Fitting a nanobody to the helical face of a tetratricopeptide repeat protein

The site on this Streptomyces tetratricopeptide repeat protein poses a mixed chemical problem. Its helices expose leucine, valine and tyrosine side chains next to acidic and amide groups, so a binder has to cover greasy surface without burying polar groups that lack a partner. The structures and binding outcomes described here are all predictions, with no affinity measurement behind them.

The target sequence is: MAGDEAGAATAQTEVLADKLRVLGPDHPDTLLGRNNLAHWRGEAGDAAGAATAFAELLADQLRVLGPDHPDTLVTRYYLTYWRGQADGASGGVR

The starting nanobody is: QVQLQESGGGLVQAGGSLRLSCAASGNTSSITVMGWYRQAPGKEREFVAGIDSRGTASADSVKGRFTISRDNAKNTVYLQMNSLKPEDTAVYYCAAPQLGGPPSYWGQGTQVTVSS

The two are predicted to dock like this:
């Protein structure tokens, strides 16, 4: 699949799919898996994709875990970080 | 397991500067990120700036005015706050969240008051 970054990401996606099936979408370990996958995507060079994934994750963490949960706080940092990386690459679009 | 001590808050005139410090002690090896948040009266707590092993990030409202830095030898993070405005008035909290860890890494907060 051209443009599919699924090689290394497929292994992480398979782990996440198992967590979704066994634990459900709102389980803290499922949410942690989404954090790990989003961060890996950014490390692989897709800053905009990482920022999008962290924004979606943050919304769910605020609902499920609350604004003061350590994972929510880490996600606020990562979202801000990857948005900044994406803006530098795209000439300042937020 | 991790204790945070904020310092450096106070009363300052608009346009002035302050430097906040957050010293971490205890079992600090598991800290993922260190960061600053603030909460003004009647408002939600908001992210200000953070630093991890790869870099830093700052909220848009403080970009260009606030700079976060770290002294690894002292396990201390600093927030240099320049060109302060009355809307920067808040209690500033240091946090050192551990990804996947317990919810316990807040500092006690330090009051920053910017008068015109």
């Amino acid at each position: 699949m051209a443009g599919d970054e699924a090689g290394a990401a497929t292994a992480q996606t398979e782990v996440l799919a198992d967590k979704l099936r066994v634990l459900g979408p709102d389980h803290p370990d499922t949410l942690l898996g989404r954090n790990n996958l989003a961060h890996w995507r950014g490390e692989a060079g897709d800053a905009a994709g990482a920022a999008t994934a962290f924004a979606e994750l943050l919304a769910d963490q605020l609902r499920v875990l609350g604004p003061d949960h350590p994972d929510t706080l880490v996600t606020r940092y990562y979202l801000t970080y990857w948005r900044g990386q994406a803006d530098g690459a795209s000439g300042g679009v937020r | 397991q991790v204790q945070l001590q904020e310092s450096g808050g106070g009363l300052v005139q608009a346009g002035g500067s302050l430097r906040l410090s957050c010293a971490a002690s205890g079992n600090t090896s598991s800290i993922t990120v260190m960061g600053w948040y603030r909460q003004a009266p009647g408002k939600e707590r908001e992210f200000v700036a953070g630093i991890d092993s790869r870099g830093t990030a700052s909220a848009d409202s403080v970009k260009g005015r606030f700079t976060i830095s770290r002294d690894n030898a002292k396990n201390t993070v600093y927030l240099q706050m320049n060109s302060l405005k009355p809307e920067d008035t808040a209690v500033y909290y240091c946090a050192a969240p551990q990804l996947g860890g317990p919810p316990s890494y807040w500092g006690q907060g330090t009051q920053v008051t910017v008068s015109s």

Residues are numbered sequentially along each chain, without an antibody numbering scheme. In the starting model, the binder's CDR1 and CDR3 cover target Val74, while CDR2 gathers around target Tyr77 and Tyr81. The binder's framework also takes part, with Tyr37 and Trp106 against target Leu73 and Phe47 against target Tyr77 and Thr80. Each round alters the reference, the best design so far, and is judged against it. The starting nanobody is the first reference.

Round 1 makes V33A in CDR1, and the result is a far poorer predicted binder. Binder Val33 rests against target Val74 and Tyr77, whereas the alanine variant has no reliable pose. Removing two methyl groups probably leaves a gap over this hydrophobic patch.

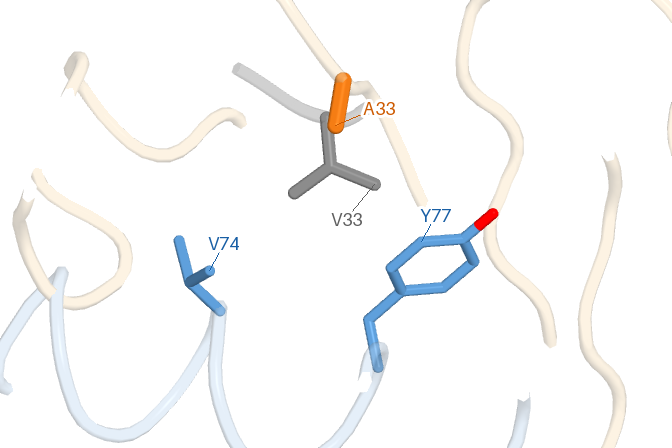
V33A laid onto the reference pose near target Val74 and Tyr77, with the old side chain gray, the new one orange and target residues blue. Only one of the repeated predictions is pictured each time, with dashes for its possible hydrogen bonds; some don't hold up in repeat predictions, and the text doesn't count them.

Round 2 combines T32H, D52K and A57Q, which leave the nanobody much less likely to bind, by the model. In the reference, binder Thr32 touches target Val74, Asp52 hydrogen bonds to target Tyr77, and Ala57 lies against target Tyr77, Thr80 and Tyr81. All three side chains grow and one reverses its charge. No dependable pose emerges, and the loss cannot be assigned to any one of them.

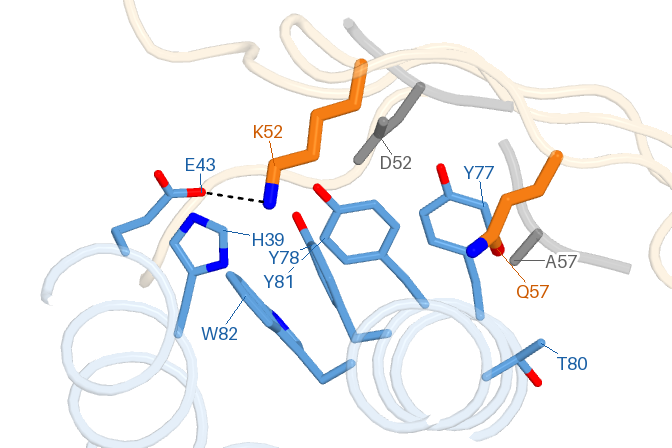
A57Q and D52K, with target residues including Glu43, Tyr77, Thr80 and Tyr81.

With P102M in CDR3, round 3 yields a poorer predicted binder. Binder Pro102 only grazes target Pro70, so lost contact hardly explains why the model can no longer place the nanobody with confidence. The proline ring may help to shape the loop.

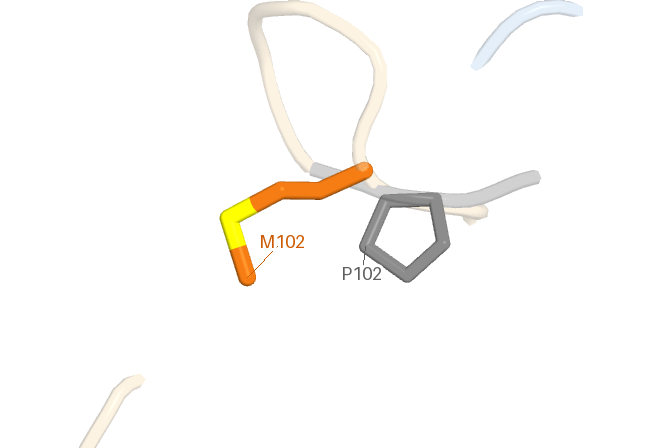
P102M laid onto the reference pose, with no target residue close enough to be drawn.

Round 4 introduces D52G, G55D and S58A in CDR2, and the model finds binding far less likely. Binder Asp52 and the backbone of Gly55 both hydrogen bond to target Tyr77, while Ser58 just reaches target Thr80. The variant has no settled pose. Deleting one bonding side chain and restricting a glycine's backbone could each contribute.

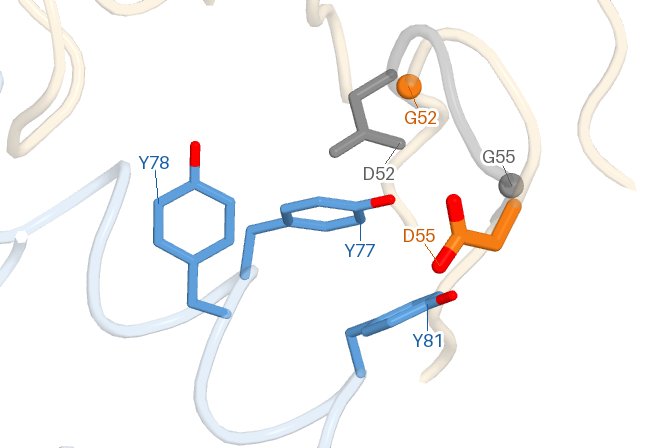
G55D and D52G laid onto the reference pose near target Tyr77, Tyr78 and Tyr81.

Q98E, alone in round 5, gives a much poorer predicted binder. Gln98 in the binder's CDR3 brushes target Pro70 and Asp71. Glutamate is nearly the same shape but brings a negative charge toward that aspartate, so repulsion is plausible, although there is no trustworthy pose in which to check it.

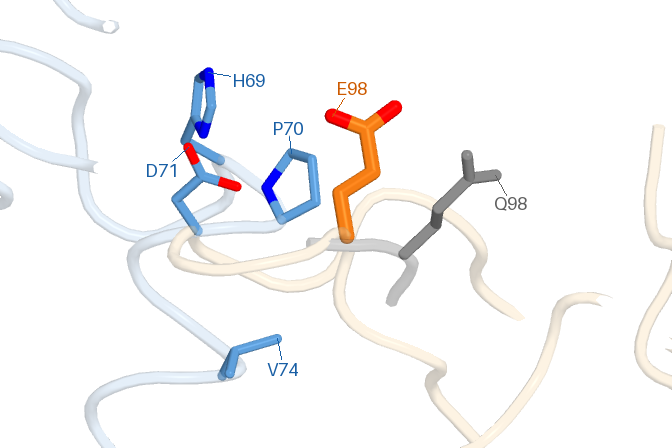
Q98E laid onto the reference pose near target His69, Pro70, Asp71 and Val74.

In round 6, G50F, I51L and R54K make the design far less likely to bind, by the model. Binder Gly50 and Ile51 skim target Tyr77. Binder Arg54 forms a salt bridge with target Glu43, hydrogen bonds to His39 and lies against Tyr81. Lysine keeps the charge but lacks arginine's flat, multiply bonding head, and phenylalanine adds a ring where there was no side chain. Either might explain the uncertain placement.

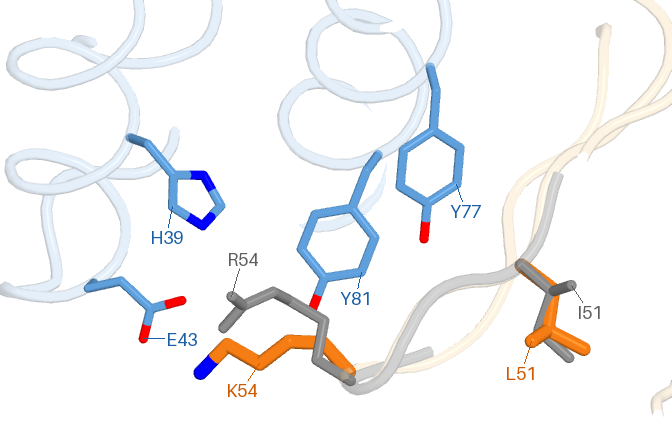
R54K and I51L laid onto the reference pose near target His39, Glu43, Tyr77 and Tyr81.

Round 7 tries I51L, P97S and L99M and produces a far poorer predicted binder. In CDR3, binder Pro97 covers target Pro70, Leu73 and Val74, and Leu99 sits among target Leu32, Asn35, Asp71 and Val74. A small polar residue and a more flexible chain may fill these spaces less well, but the pose is unresolved and the effects cannot be separated from that of I51L.

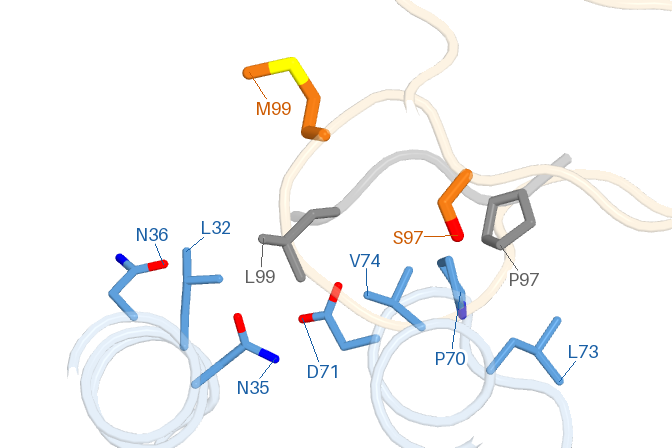
L99M and P97S laid onto the reference pose near target residues including Leu32, Pro70, Leu73 and Val74.

Round 8 tests Q98W, which the model rates much less likely to bind. The slight contact of binder Gln98 with target Pro70 and Asp71 gives way to an undefined pose, and the contacts do not say why. Tryptophan is neutral, so charge cannot be the whole story at this position.

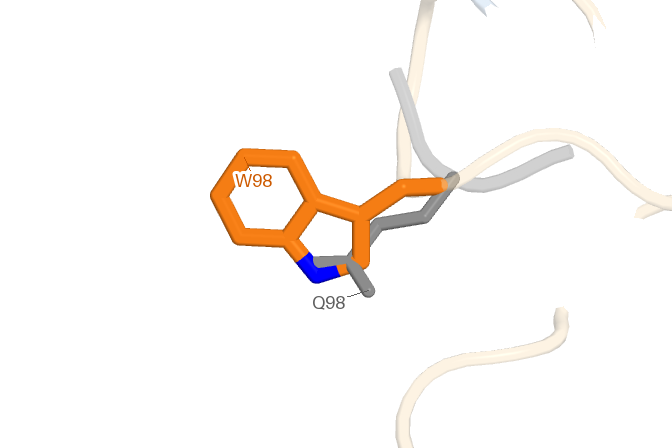
Q98W laid onto the reference pose, with no target residue near enough to be drawn.

A57L, P97Q and P102I make up round 9, and together they give a much poorer predicted binder with no credible pose. Leucine may crowd target Tyr77, Thr80 and Tyr81, where binder Ala57 fits. The other substitutions remove two CDR3 prolines, one of them over the hydrophobic patch at target Leu73 and Val74. Their individual costs are unknown.

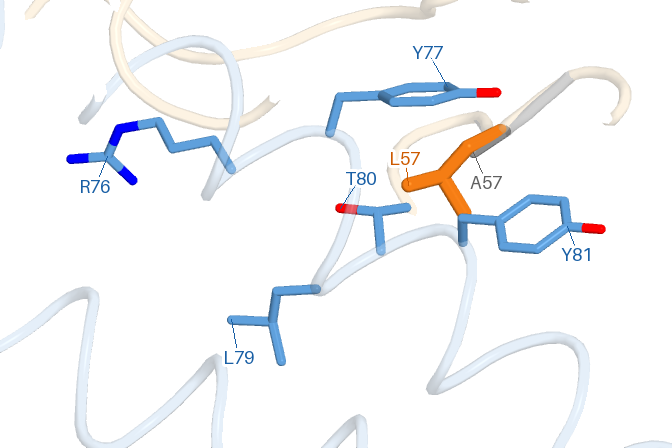
A57L laid onto the reference pose near target residues including Tyr77, Thr80 and Tyr81.

After R54G, S58K and G100E in round 10, binding is far less likely, by the model. The binder gives up the arginine that pairs with target Glu43 and gains a lysine near target Thr80. It also puts an acid at position 100, whose backbone hydrogen bonds to target Asp71 in the reference. The model finds no firm placement, perhaps in part because the charges match less well.

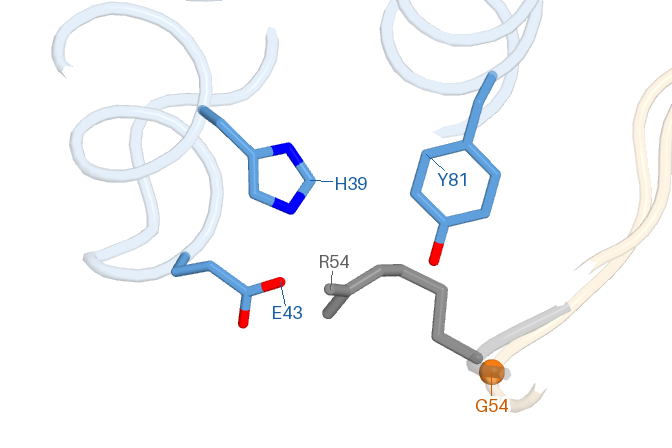
R54G laid onto the reference pose near target His39, Glu43 and Tyr81.

Round 11 applies G50N, G100S and G101V, and the variant is a far poorer predicted binder. Binder Gly50 lies at the edge of target Tyr77, Gly100 bonds to target Asp71, and Gly101 grazes target Pro70 and Asp71. Glycine permits tight turns and close approach, so replacing all three could explain the lack of a clear pose.

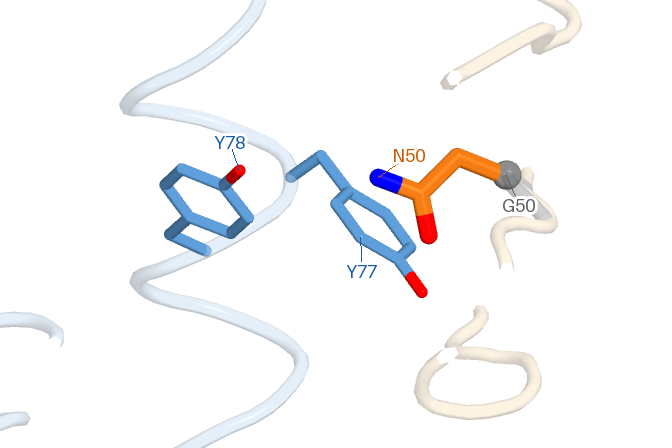
G50N laid onto the reference pose near target Tyr77 and Tyr78.

Round 12 brings V33I, D52W and P102D, making the nanobody much less likely to bind, by the model. Both binder Val33 and Asp52 contact target Tyr77, and both are enlarged, which may crowd the ring. Binder Pro102, whose replacement was already costly in round 3, is lost as well. No pose is secure enough to distinguish these explanations.

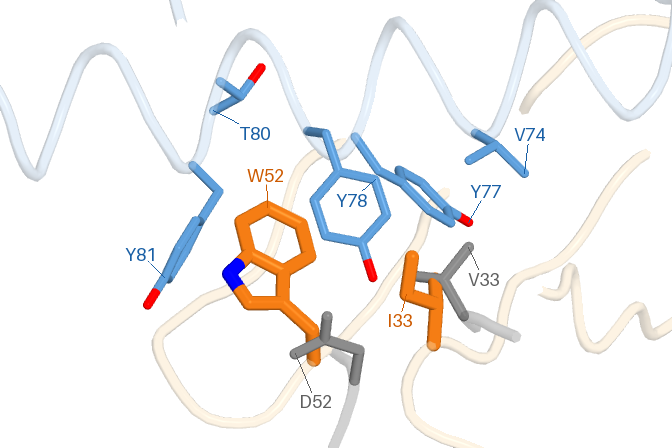
D52W and V33I, with target residues including Val74, Tyr77 and Tyr81.

The substitutions of round 13, A57S, L99S and P103F, add up to a far poorer predicted binder. The serines replace nonpolar binder side chains that face target Tyr77 and Val74, respectively, while phenylalanine adds bulk near target Pro70. Weakened hydrophobic packing is a reasonable guess, though the variant cannot be placed reliably.

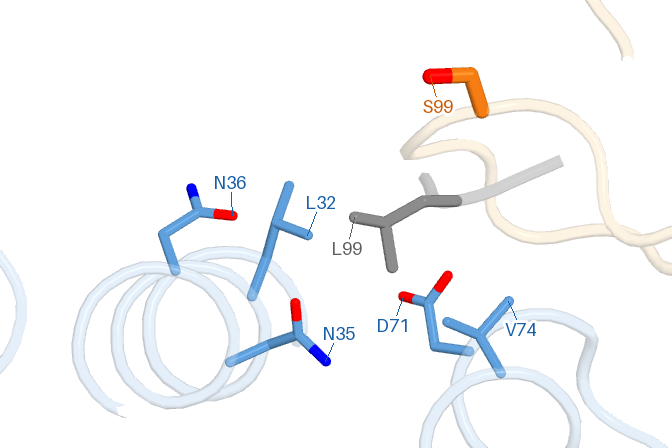
L99S laid onto the reference pose near target Leu32, Asn35, Asn36, Asp71 and Val74.

Round 14 makes P103S alone and gives a better predicted binder, which becomes the reference. Binder Ser103 grazes target Pro70 just as the proline did, so the contacts do not explain the gain. A freer backbone may let CDR3 settle more comfortably.

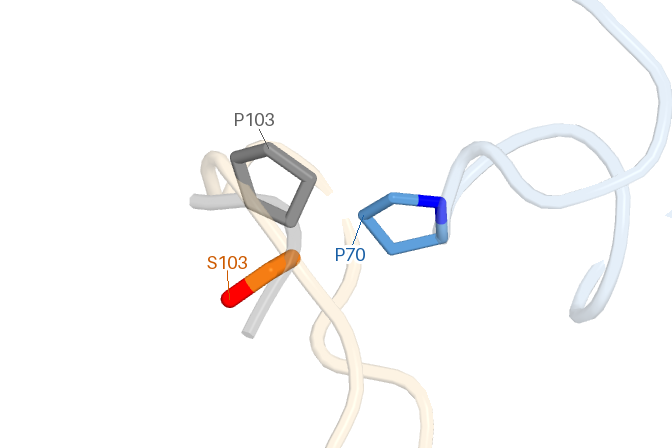
P103S beside target Pro70.

In round 15, G50R is added to this reference, and the model judges it far less likely to bind. Binder Gly50 was just within reach of target Tyr77, but Arg50 lies against target Val74 in a different pose. The original arrangement probably has little room for a large side chain here, which would also fit rounds 6 and 11.

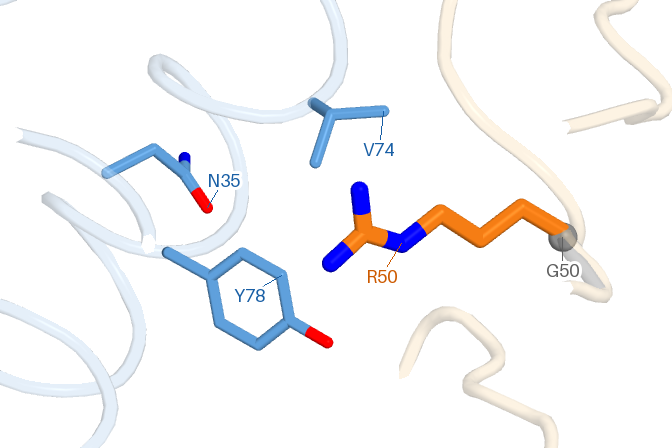
G50R, with the old binder laid onto the new pose, near target Asn35, Val74 and Tyr78.

A57V, in round 16, makes a much poorer predicted binder. Valine meets the same target residues as alanine: Tyr77, Thr80 and Tyr81. However, a backbone hydrogen bond from binder Asp52 to target Tyr77 disappears, while binder Ser104 gains contact with target Pro70. The branched side chain may nudge CDR2 out of position.

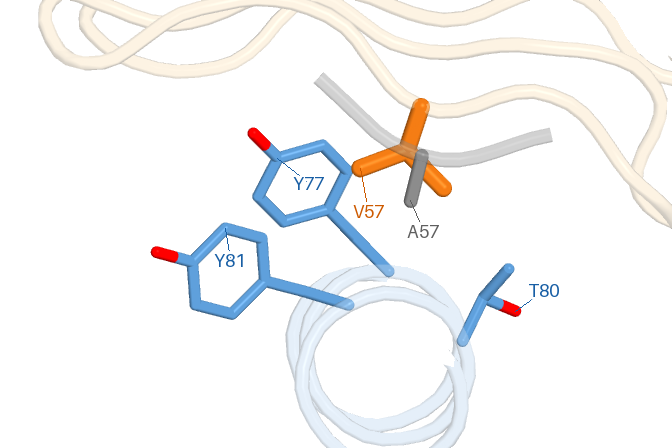
A57V beside target Tyr77, Thr80 and Tyr81.

Round 17 combines D52R, P97L and Q98V, and the design is more likely to bind, by the model, so it becomes the reference. The pose shifts. Binder position 52 leaves target Tyr77, and its arginine forms a salt bridge with target Glu43 while hydrogen bonding to and resting on Tyr81. Binder Leu97 covers target Val74 and Tyr77, giving up the proline's contacts with Pro70 and Leu73, and Val98 has no persistent contact.

In the framework, binder Glu44 now meets target Pro67 and Arg45 meets target Leu73. Binder Arg54 loses its contacts with target His39 and Tyr81, and Gly55 loses its bond to target Tyr77. The added charge pairing and leucine packing plausibly outweigh these losses, but none of the three substitutions is tested alone.

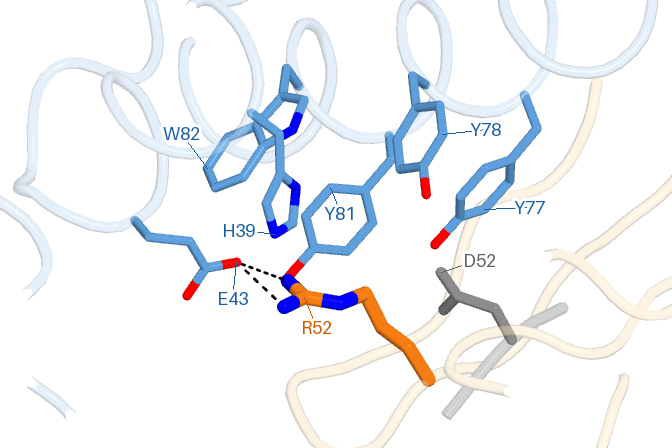
D52R, with target residues including His39, Glu43, Tyr77 and Tyr81.

The best design overall carries D52R, P97L, Q98V and P103S. It is a far better predicted binder than the start, with moderate confidence in its modelled interface.

Its sequence is: QVQLQESGGGLVQAGGSLRLSCAASGNTSSITVMGWYRQAPGKEREFVAGIRSRGTASADSVKGRFTISRDNAKNTVYLQMNSLKPEDTAVYYCAALVLGGPSSYWGQGTQVTVSS

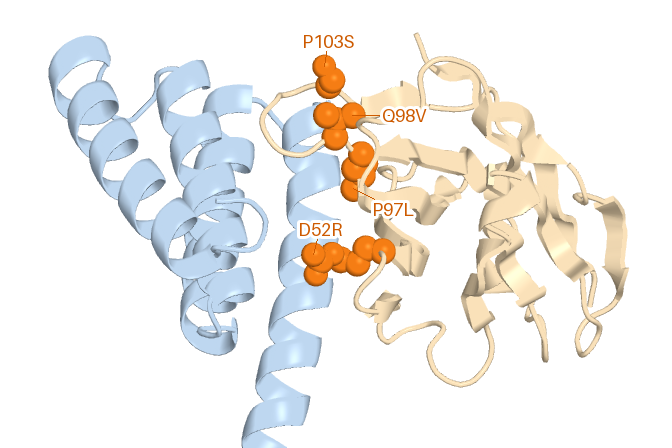
The final complex, with the target pale blue, the binder pale orange and side chains that differ from the start shown as orange spheres.

The predictions favor a hydrophobic center over target Leu73, Val74, Tyr77 and Thr80, supplied by binder Val33, Phe47, Leu97 and Trp106, with Tyr37 also bonding to the backbone of target Leu73. Beside it they favor arginines at binder positions 52 and 54, both paired with target Glu43, the first also engaging target Tyr81 and the second target Glu5. In the final pose, binder Leu99 lies against target His39 and Trp40, and the backbone of Gly100 bonds to target Asn36.

The models also favor glycine at binder position 50, alanine at 57, proline at 102 and serine at 103. They argue against shrinking Val33, adding bulk at 50 or 57, and placing glutamate or tryptophan at 98. Most of these cautions come from the earlier pose, and those from combined substitutions are the least certain: positions 52 and 97 change in several poorer designs, yet both also change in the best one.